How does a binder grip a surface on which nonpolar side chains and exposed backbone lie among charged residues? It has to displace water from the greasy parts while leaving the polar groups either solvated or paired. That was the problem posed by this site on a CheY-like chemotaxis protein from Alphaproteobacteria, and the binder facing it was a nanobody. Every structure and binding effect that follows was predicted by a model, and none is an experimental finding.

The target sequence: MPGAKGPLAGRCILIVEDEFLIAEVMEEWLSGAGAEVIGPVPSVEQALELLEKPGKALDGAVLDVNLGRGETAYPIANRLNERGVPYIFATGDVRIIDDPEHRKRVRLEKPVTRTQLLRALEMLLKTRASS

The starting nanobody: QVQLQESGGGLVQPGGSLRLSCAASGFTSSSSNWSWVRQAPGEGREWVSSIITHFGASYYADSVKGRFTIARDNVKNTLYLLMDSLKSDDTAVYYCAKRVKDEETDKYRRYWGQGTQVTVSS

Computed backbone of the complex, before any changes:
Amino acid sequence: MPGAKGPLAGRCILIVEDEFLIAEVMEEWLSGAGAEVIGPVPSVEQALELLEKPGKALDGAVLDVNLGRGETAYPIANRLNERGVPYIFATGDVRIIDDPEHRKRVRLEKPVTRTQLLRALEMLLKTRASS
Amino acid sequence: QVQLQESGGGLVQPGGSLRLSCAASGFTSSSSNWSWVRQAPGEGREWVSSIITHFGASYYADSVKGRFTIARDNVKNTLYLLMDSLKSDDTAVYYCAKRVKDEETDKYRRYWGQGTQVTVSS
Repeated sequence: MPGAKGPLAGRCILIVEDEFLIAEVMEEWLSGAGAEVIGPVPSVEQALELLEKPGKALDGAVLDVNLGRGETAYPIANRLNERGVPYIFATGDVRIIDDPEHRKRVRLEKPVTRTQLLRALEMLLKTRASS
Repeated sequence: QVQLQESGGGLVQPGGSLRLSCAASGFTSSSSNWSWVRQAPGEGREWVSSIITHFGASYYADSVKGRFTIARDNVKNTLYLLMDSLKSDDTAVYYCAKRVKDEETDKYRRYWGQGTQVTVSS
């Protein structure tokens, strides 16, 4: 039974995050919960390039809203929407929270804890599986 | 047991090239990120490049994109970092890291090599 192996066992999750230490911690948390982690990918350009390639289907994504050099993750979120891949944001920037196009998405305020991240993904992916 | 062994570091002049190798043994064929990370003296670790096996995709830190190429040889189970147009800022210990599913706990773990020194100096 996959449930005994972790709450994200069998899931494929993309992480987009440009800070090495944060990315490493999220990767360890998700991988420890049984997920196959794609990334962490550090930039909008490289995340979009990855999403254009044929490959394994993603079950979900975690996006740092603010990426280096003033970029935001909204172009990545838009592409994930087009592909029907659910996602959550992890953010420390309140300006991004006010964007009407994306304010309805699940958002975790940094610093993010393991429990917050895993619970949010479990809920996100459970809802997608029923639809 | 799983092992990562780096090689190919050395002293090179600015503008020069090196090829780093990371031989992996004891790993299963399951999907994993394979990465290069570096650490310059007195500084924190800096991610350099990764290859994502399921997508056949590679990505790079801004500081090395266009100069470094990550590549994998599935037959030799070896990861490479081809470094061109080297600069003094590239001087660091380069580490190989690979994420592997632990069959006993069924969780993924990251394993590290011991590192190989790259020195770019005239």

Residues are numbered sequentially along each chain, without an antibody numbering scheme. At the start, the binder's CDR2 lay across the target's I38 to P42 and the helix carrying Q46 and L50. CDR3 reached target E24, E27 and the stretch from S31 to V37, while the framework covered target F20.

## Mutant 1: S31D+H54S

The binder's S31, in CDR1, had no steady contact, whereas H54, in CDR2, hydrogen-bonded to target E36 and rested against E36 and K56. With both replaced, the modelled interaction got stronger, and this became the working design. D31 found no steady partner either, and S54 only grazed the target. A smaller residue at 54 may have eased crowding, but neither substitution was tested alone.

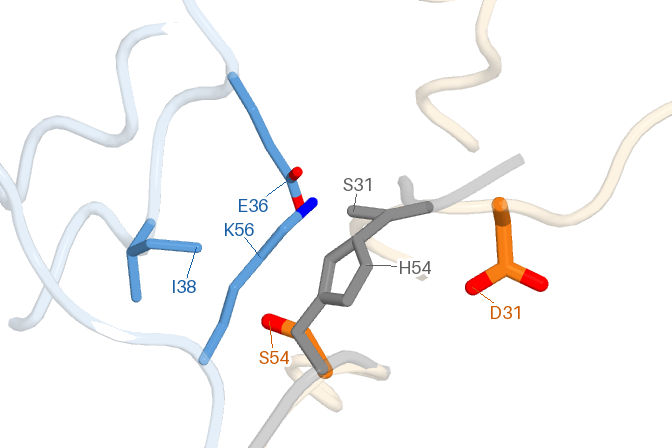
H54S and S31D near target E36, I38 and K56, with old side chains in gray, new ones in orange and target residues in blue. These views use one predicted model apiece and draw its polar contacts as dashes; the text counts only contacts that most of the models share.

## Mutant 2: Y59G+R110N

Y59 in CDR2 lay against target V41, Q46 and L50, and R110 in CDR3 formed a salt bridge with target E27. The calculation strongly disfavored this pair, which was dropped. No reliable bound arrangement emerged. Losing either the ring or the charge could have been responsible.

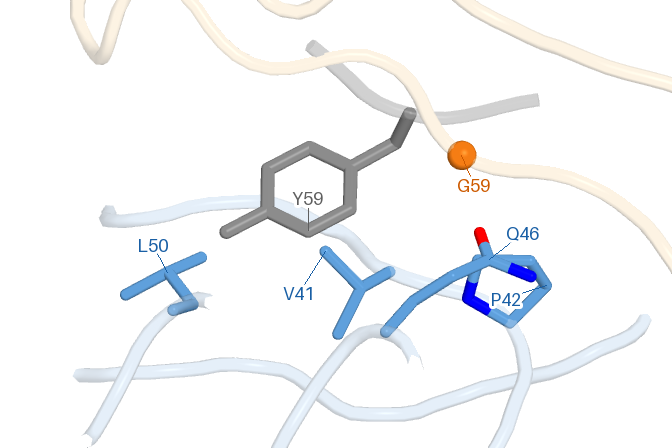
Y59G with target V41, P42, Q46 and L50.

## Mutant 3: F55V+K107S

F55 in CDR2 nestled among target I38, L50, G55 and L58, while K107 in CDR3 touched target G32. Predicted binding was essentially unchanged, and the working design stayed as it was. V55 merely brushed target I38 and K53, and S107 still met G32. Elsewhere, binder Y108 gained a backbone hydrogen bond to target S31, and R110 a salt bridge to target E28. Gains in one loop may have offset losses in the other.

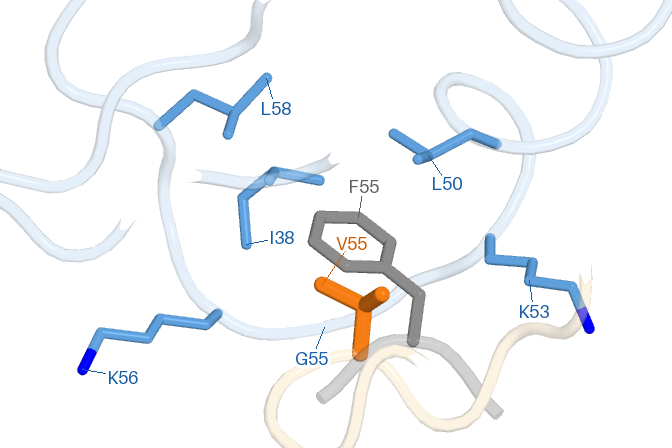
F55V with target I38, L50, K53, G55, K56 and L58.

## Mutant 4: A57N

The small A57 of CDR2 sat against target K53. Asparagine here was predicted to impair binding and was not kept. It still touched K53 but made no hydrogen bond to the target, so its amide may have given up water for little return.

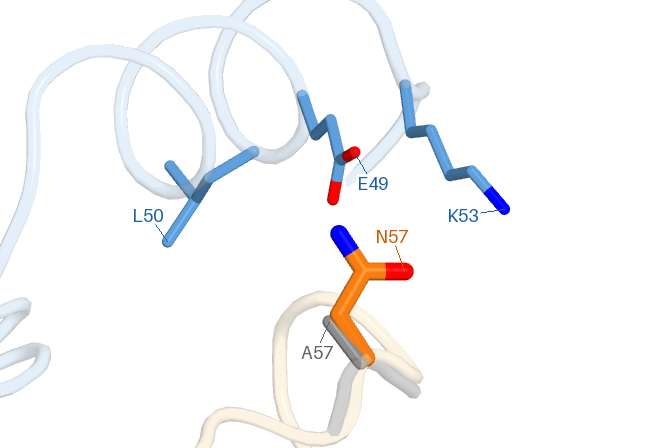
A57N beside target E49, L50 and K53.

## Mutant 5: A57D+Y108S

A57, next to target K53, was now changed along with Y108 in CDR3, which covered target A35 and E36 and hydrogen-bonded to the latter. The predicted effect was strongly negative, and both substitutions were discarded. The model could not place the binder with confidence. Aspartate might in principle pair with the nearby lysine, but its effect could not be separated from the loss of the tyrosine.

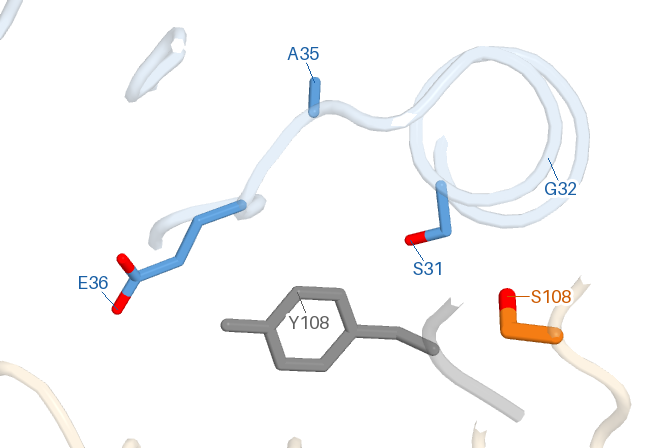
Y108S with target S31, G32, A35 and E36.

## Mutant 6: R99T

R99 in CDR3 leaned on target E27 and formed a salt bridge with it. The modelled interaction stayed about as strong with threonine, and the working design retained arginine. T99 hydrogen-bonded to the same glutamate, and a few contacts appeared elsewhere, suggesting that a neutral polar partner was sufficient here.

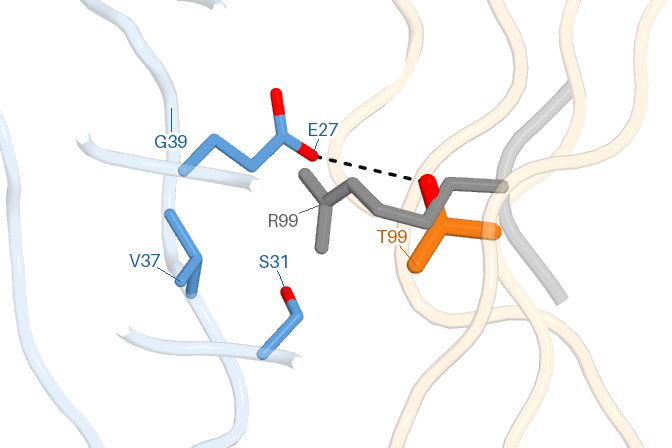
R99T with target E27, S31, V37 and G39.

## Mutant 7: I52W+A57D

In CDR2, I52 rested on target I38 and G39, and A57 on target K53. Together these substitutions were predicted to impair binding severely, and neither was carried forward. There was no dependable complex to inspect. Tryptophan may have been too bulky, although A57D had now appeared in two strongly disfavored mutants and was also suspect.

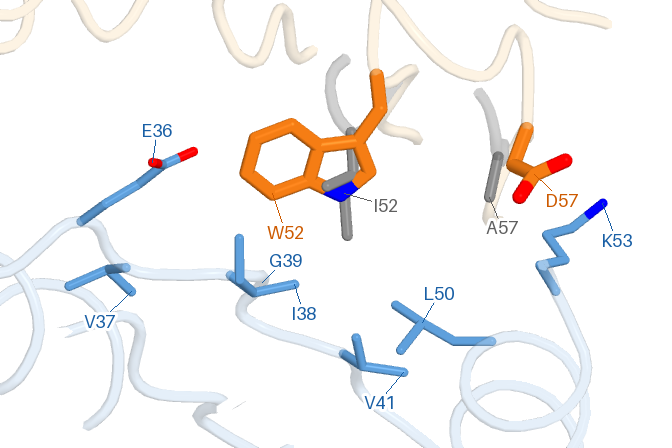
I52W+A57D laid onto the earlier design's pose, with target E36, V37, I38, G39, V41, L50 and K53.

## Mutant 8: K107I

The binder's K107 touched target G32 and had no salt bridge across the interface. Isoleucine was favored by the calculation and joined the working design. It only skimmed target S31 and G32, so its own contacts did not explain the gain. The benefit may have been indirect, since binder R110 gained a salt bridge to target E28, and S54 and F55 settled against target K56.

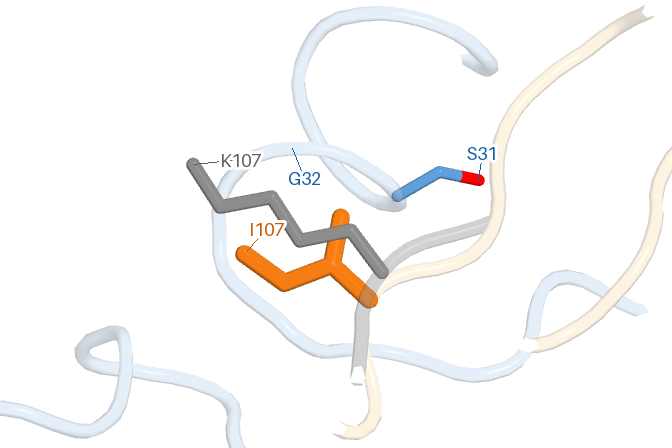
K107I beside target S31 and G32.

## Mutant 9: F55Y

The binder's F55 now contacted target I38, L50, G55, K56 and L58. Adding a hydroxyl made the modelled interaction much weaker, so phenylalanine stayed. Y55 kept most of that packing and hydrogen-bonded to the backbone of target K56. However, binder S54 lost its contacts with target E36 and K56, and R110 its bridge to target E28. Accommodating the hydroxyl perhaps disturbed the fit of this particular design.

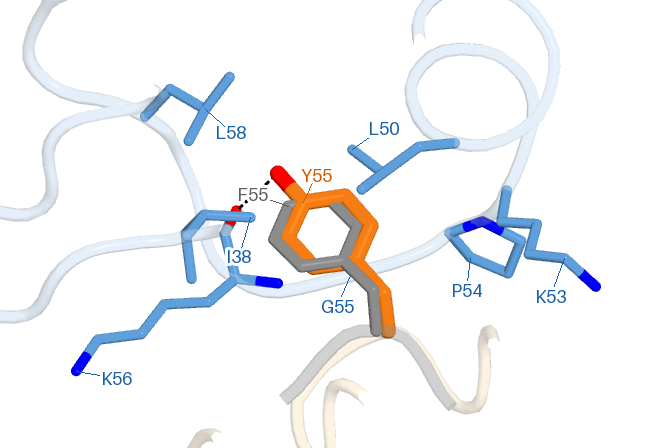
F55Y with target I38, L50, K53, P54, G55, K56 and L58.

## Mutant 10: S32K

S32 in CDR1 made only glancing contact with target E36 and V37. Lysine had a large negative predicted effect and was rejected. Despite the nearby glutamate, no convincing bound structure was found, possibly because there was too little room for a long side chain.

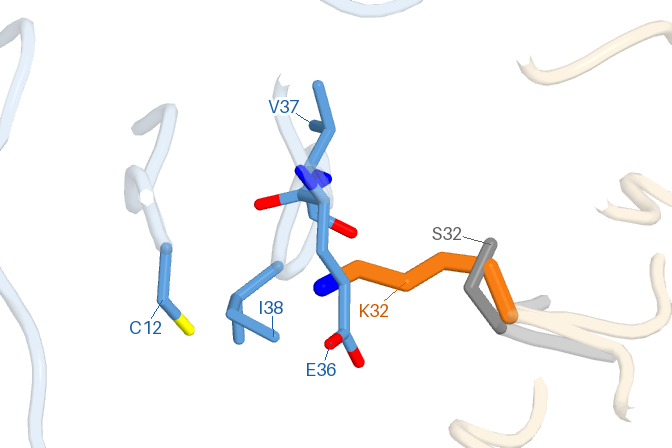
S32K laid onto the earlier design's pose, with target C12, E36, V37 and I38.

## Mutant 11: F55S

Here serine replaced the binder ring that lay among target I38, L50, G55, K56 and L58. It was heavily disfavored by the calculation, and F55 remained. The binder's placement became uncertain. Since valine had been tolerated alongside K107S, the likely trouble was leaving this greasy patch without a nonpolar partner.

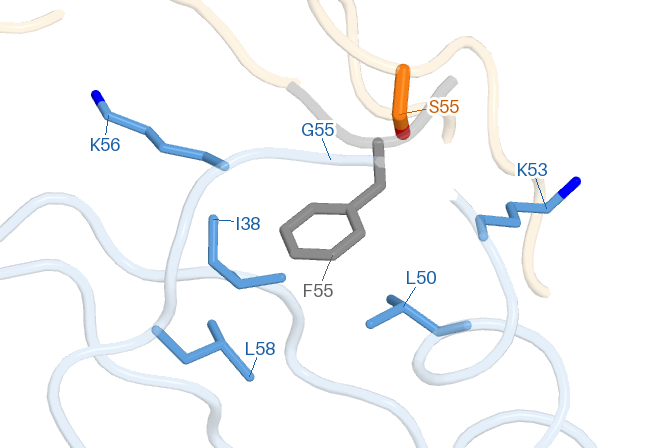
F55S laid onto the earlier design's pose, with target I38, L50, K53, G55, K56 and L58.

## Mutant 12: Y59S

In the working design, Y59 pressed against target V41 and Q46. The modelled interaction got far weaker with serine, which was set aside. S59 scarcely reached target P40, P42 and Q46, and new CDR3 contacts did not compensate. This suggested that the ring supplied important packing, consistent with Y59G+R110N.

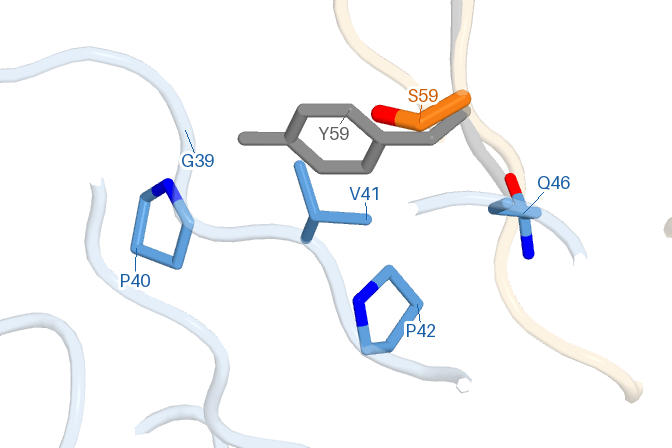
Y59S with target G39, P40, V41, P42 and Q46.

## Mutant 13: Y108T

The binder's Y108, lying over target A35 and E36, was next changed on its own. Threonine was predicted to impair binding greatly, and tyrosine was retained. The model gave no trustworthy arrangement, but a short, branched side chain probably could not cover the surface that the ring had.

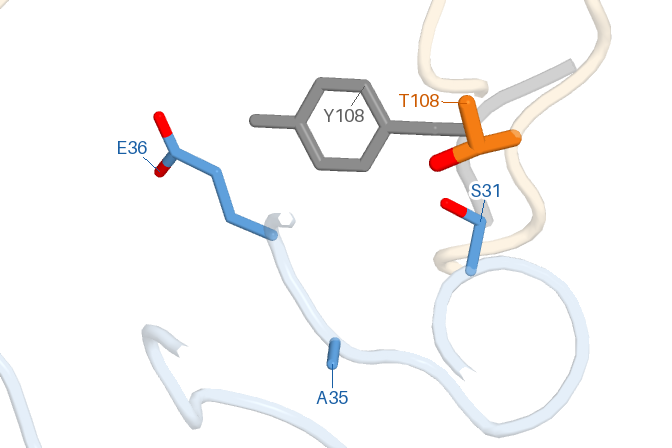
Y108T laid onto the earlier design's pose, with target S31, A35 and E36.

## Mutant 14: A57F

The binder's A57 still touched only target K53. With phenylalanine the predicted effect was strongly positive, and this became the working design. F57 spread across target Q46, E49, L50 and K53, although binder V37 lost contact with target F20 and R110 with target E28. The ring probably buried the leucine together with the carbon stems of its polar neighbors, something asparagine would do poorly. Even a helix rich in charges can offer nonpolar surface.

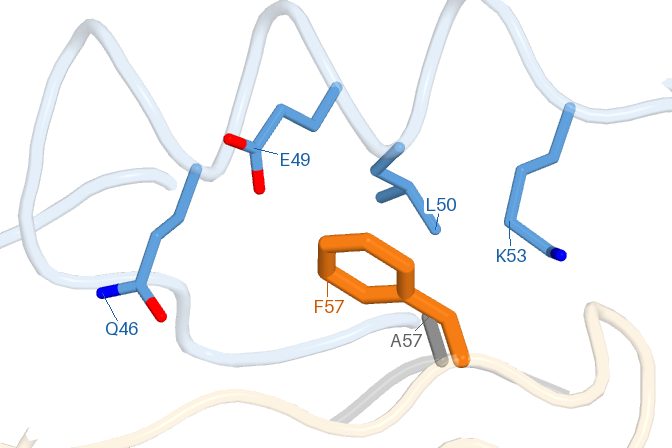
A57F with target Q46, E49, L50 and K53.

## Mutant 15: F55Y

This substitution returned with F57 in place and F55 still contacting target I38, L50, G55, K56 and L58. This time the predicted effect was roughly neutral, and the working design kept F55. Y55 again hydrogen-bonded to the backbone of target K56, but no contacts were lost elsewhere. F57 may have steadied the loop, a reminder that a substitution's cost can depend on its neighbors.

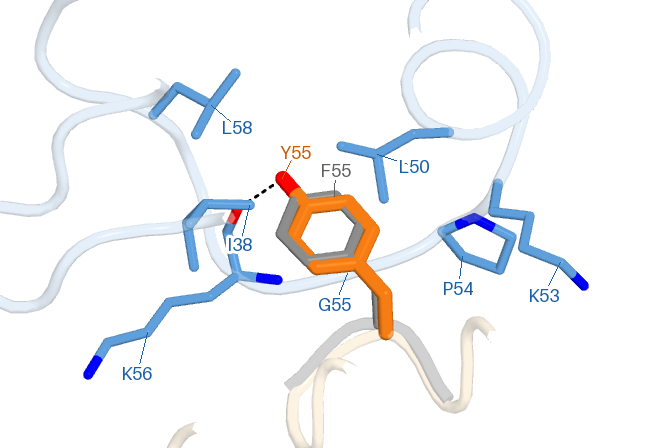
F55Y among target I38, L50, K53, P54, G55, K56 and L58.

## Mutant 16: N33Y+Y108N

N33 in CDR1 hydrogen-bonded to the backbone of target G39. The binder's Y108 covered target A35 and E36, with hydrogen bonds to E36 and, backbone to backbone, to target S31. The calculation disfavored the pair by a wide margin, and it was not adopted. Y33 touched target G39 without the hydrogen bond, while N108 made only a hydrogen bond to the backbone of target A35. Given Y108T, losing the ring might have been enough, leaving the role of N33 unresolved.

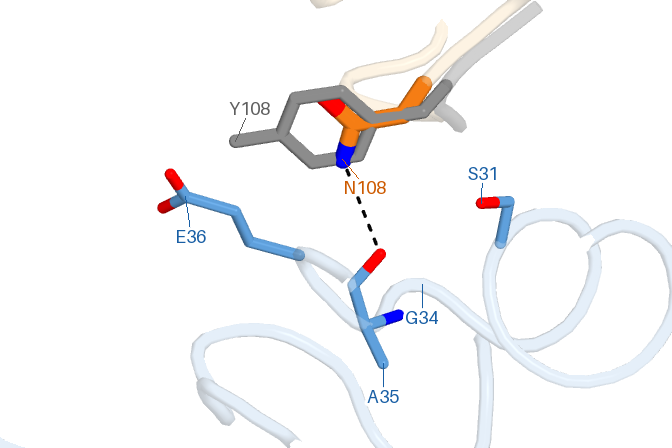
Y108N with target S31, G34, A35 and E36.

## What the predictions favored

The best design overall was mutant 14, carrying S31D+H54S+A57F+K107I. Its predicted binding was far stronger than that of the starting nanobody, and its interface was modelled with confidence.

Its sequence: QVQLQESGGGLVQPGGSLRLSCAASGFTSSDSNWSWVRQAPGEGREWVSSIITSFGFSYYADSVKGRFTIARDNVKNTLYLLMDSLKSDDTAVYYCAKRVKDEETDIYRRYWGQGTQVTVSS

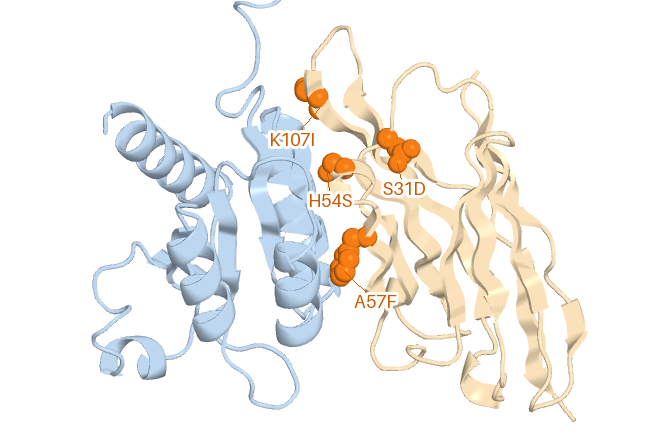
The whole final complex, with the target in pale blue, the binder in pale orange and side chains that differ from the start as orange spheres.

Above all, the predictions favored aromatic side chains on the binder: F55 over target I38, L50 and L58; F57 along the target helix near L50; Y59 over target P40 to P42 and Q46; and Y108 over target A35 and E36. Binder W47 and I52 added nonpolar packing, and isoleucine was preferred to lysine at 107.

Around these, binder N33 bonded to target backbone, and R45, D62, K65, R99, D106 and R110 formed salt bridges. Of those, only position 99 was changed alone, and it tolerated a neutral hydrogen-bond donor.

The calculations argued against small polar residues at binder positions 55, 59 and 108, asparagine at 57 and lysine at 32. Tyrosine at 55 was neutral at best, while aspartate at 57, tryptophan at 52 and tyrosine at 33 appeared only in disfavored pairs. The favored binder kept its rings on the target and added another where an alanine had left nonpolar surface uncovered.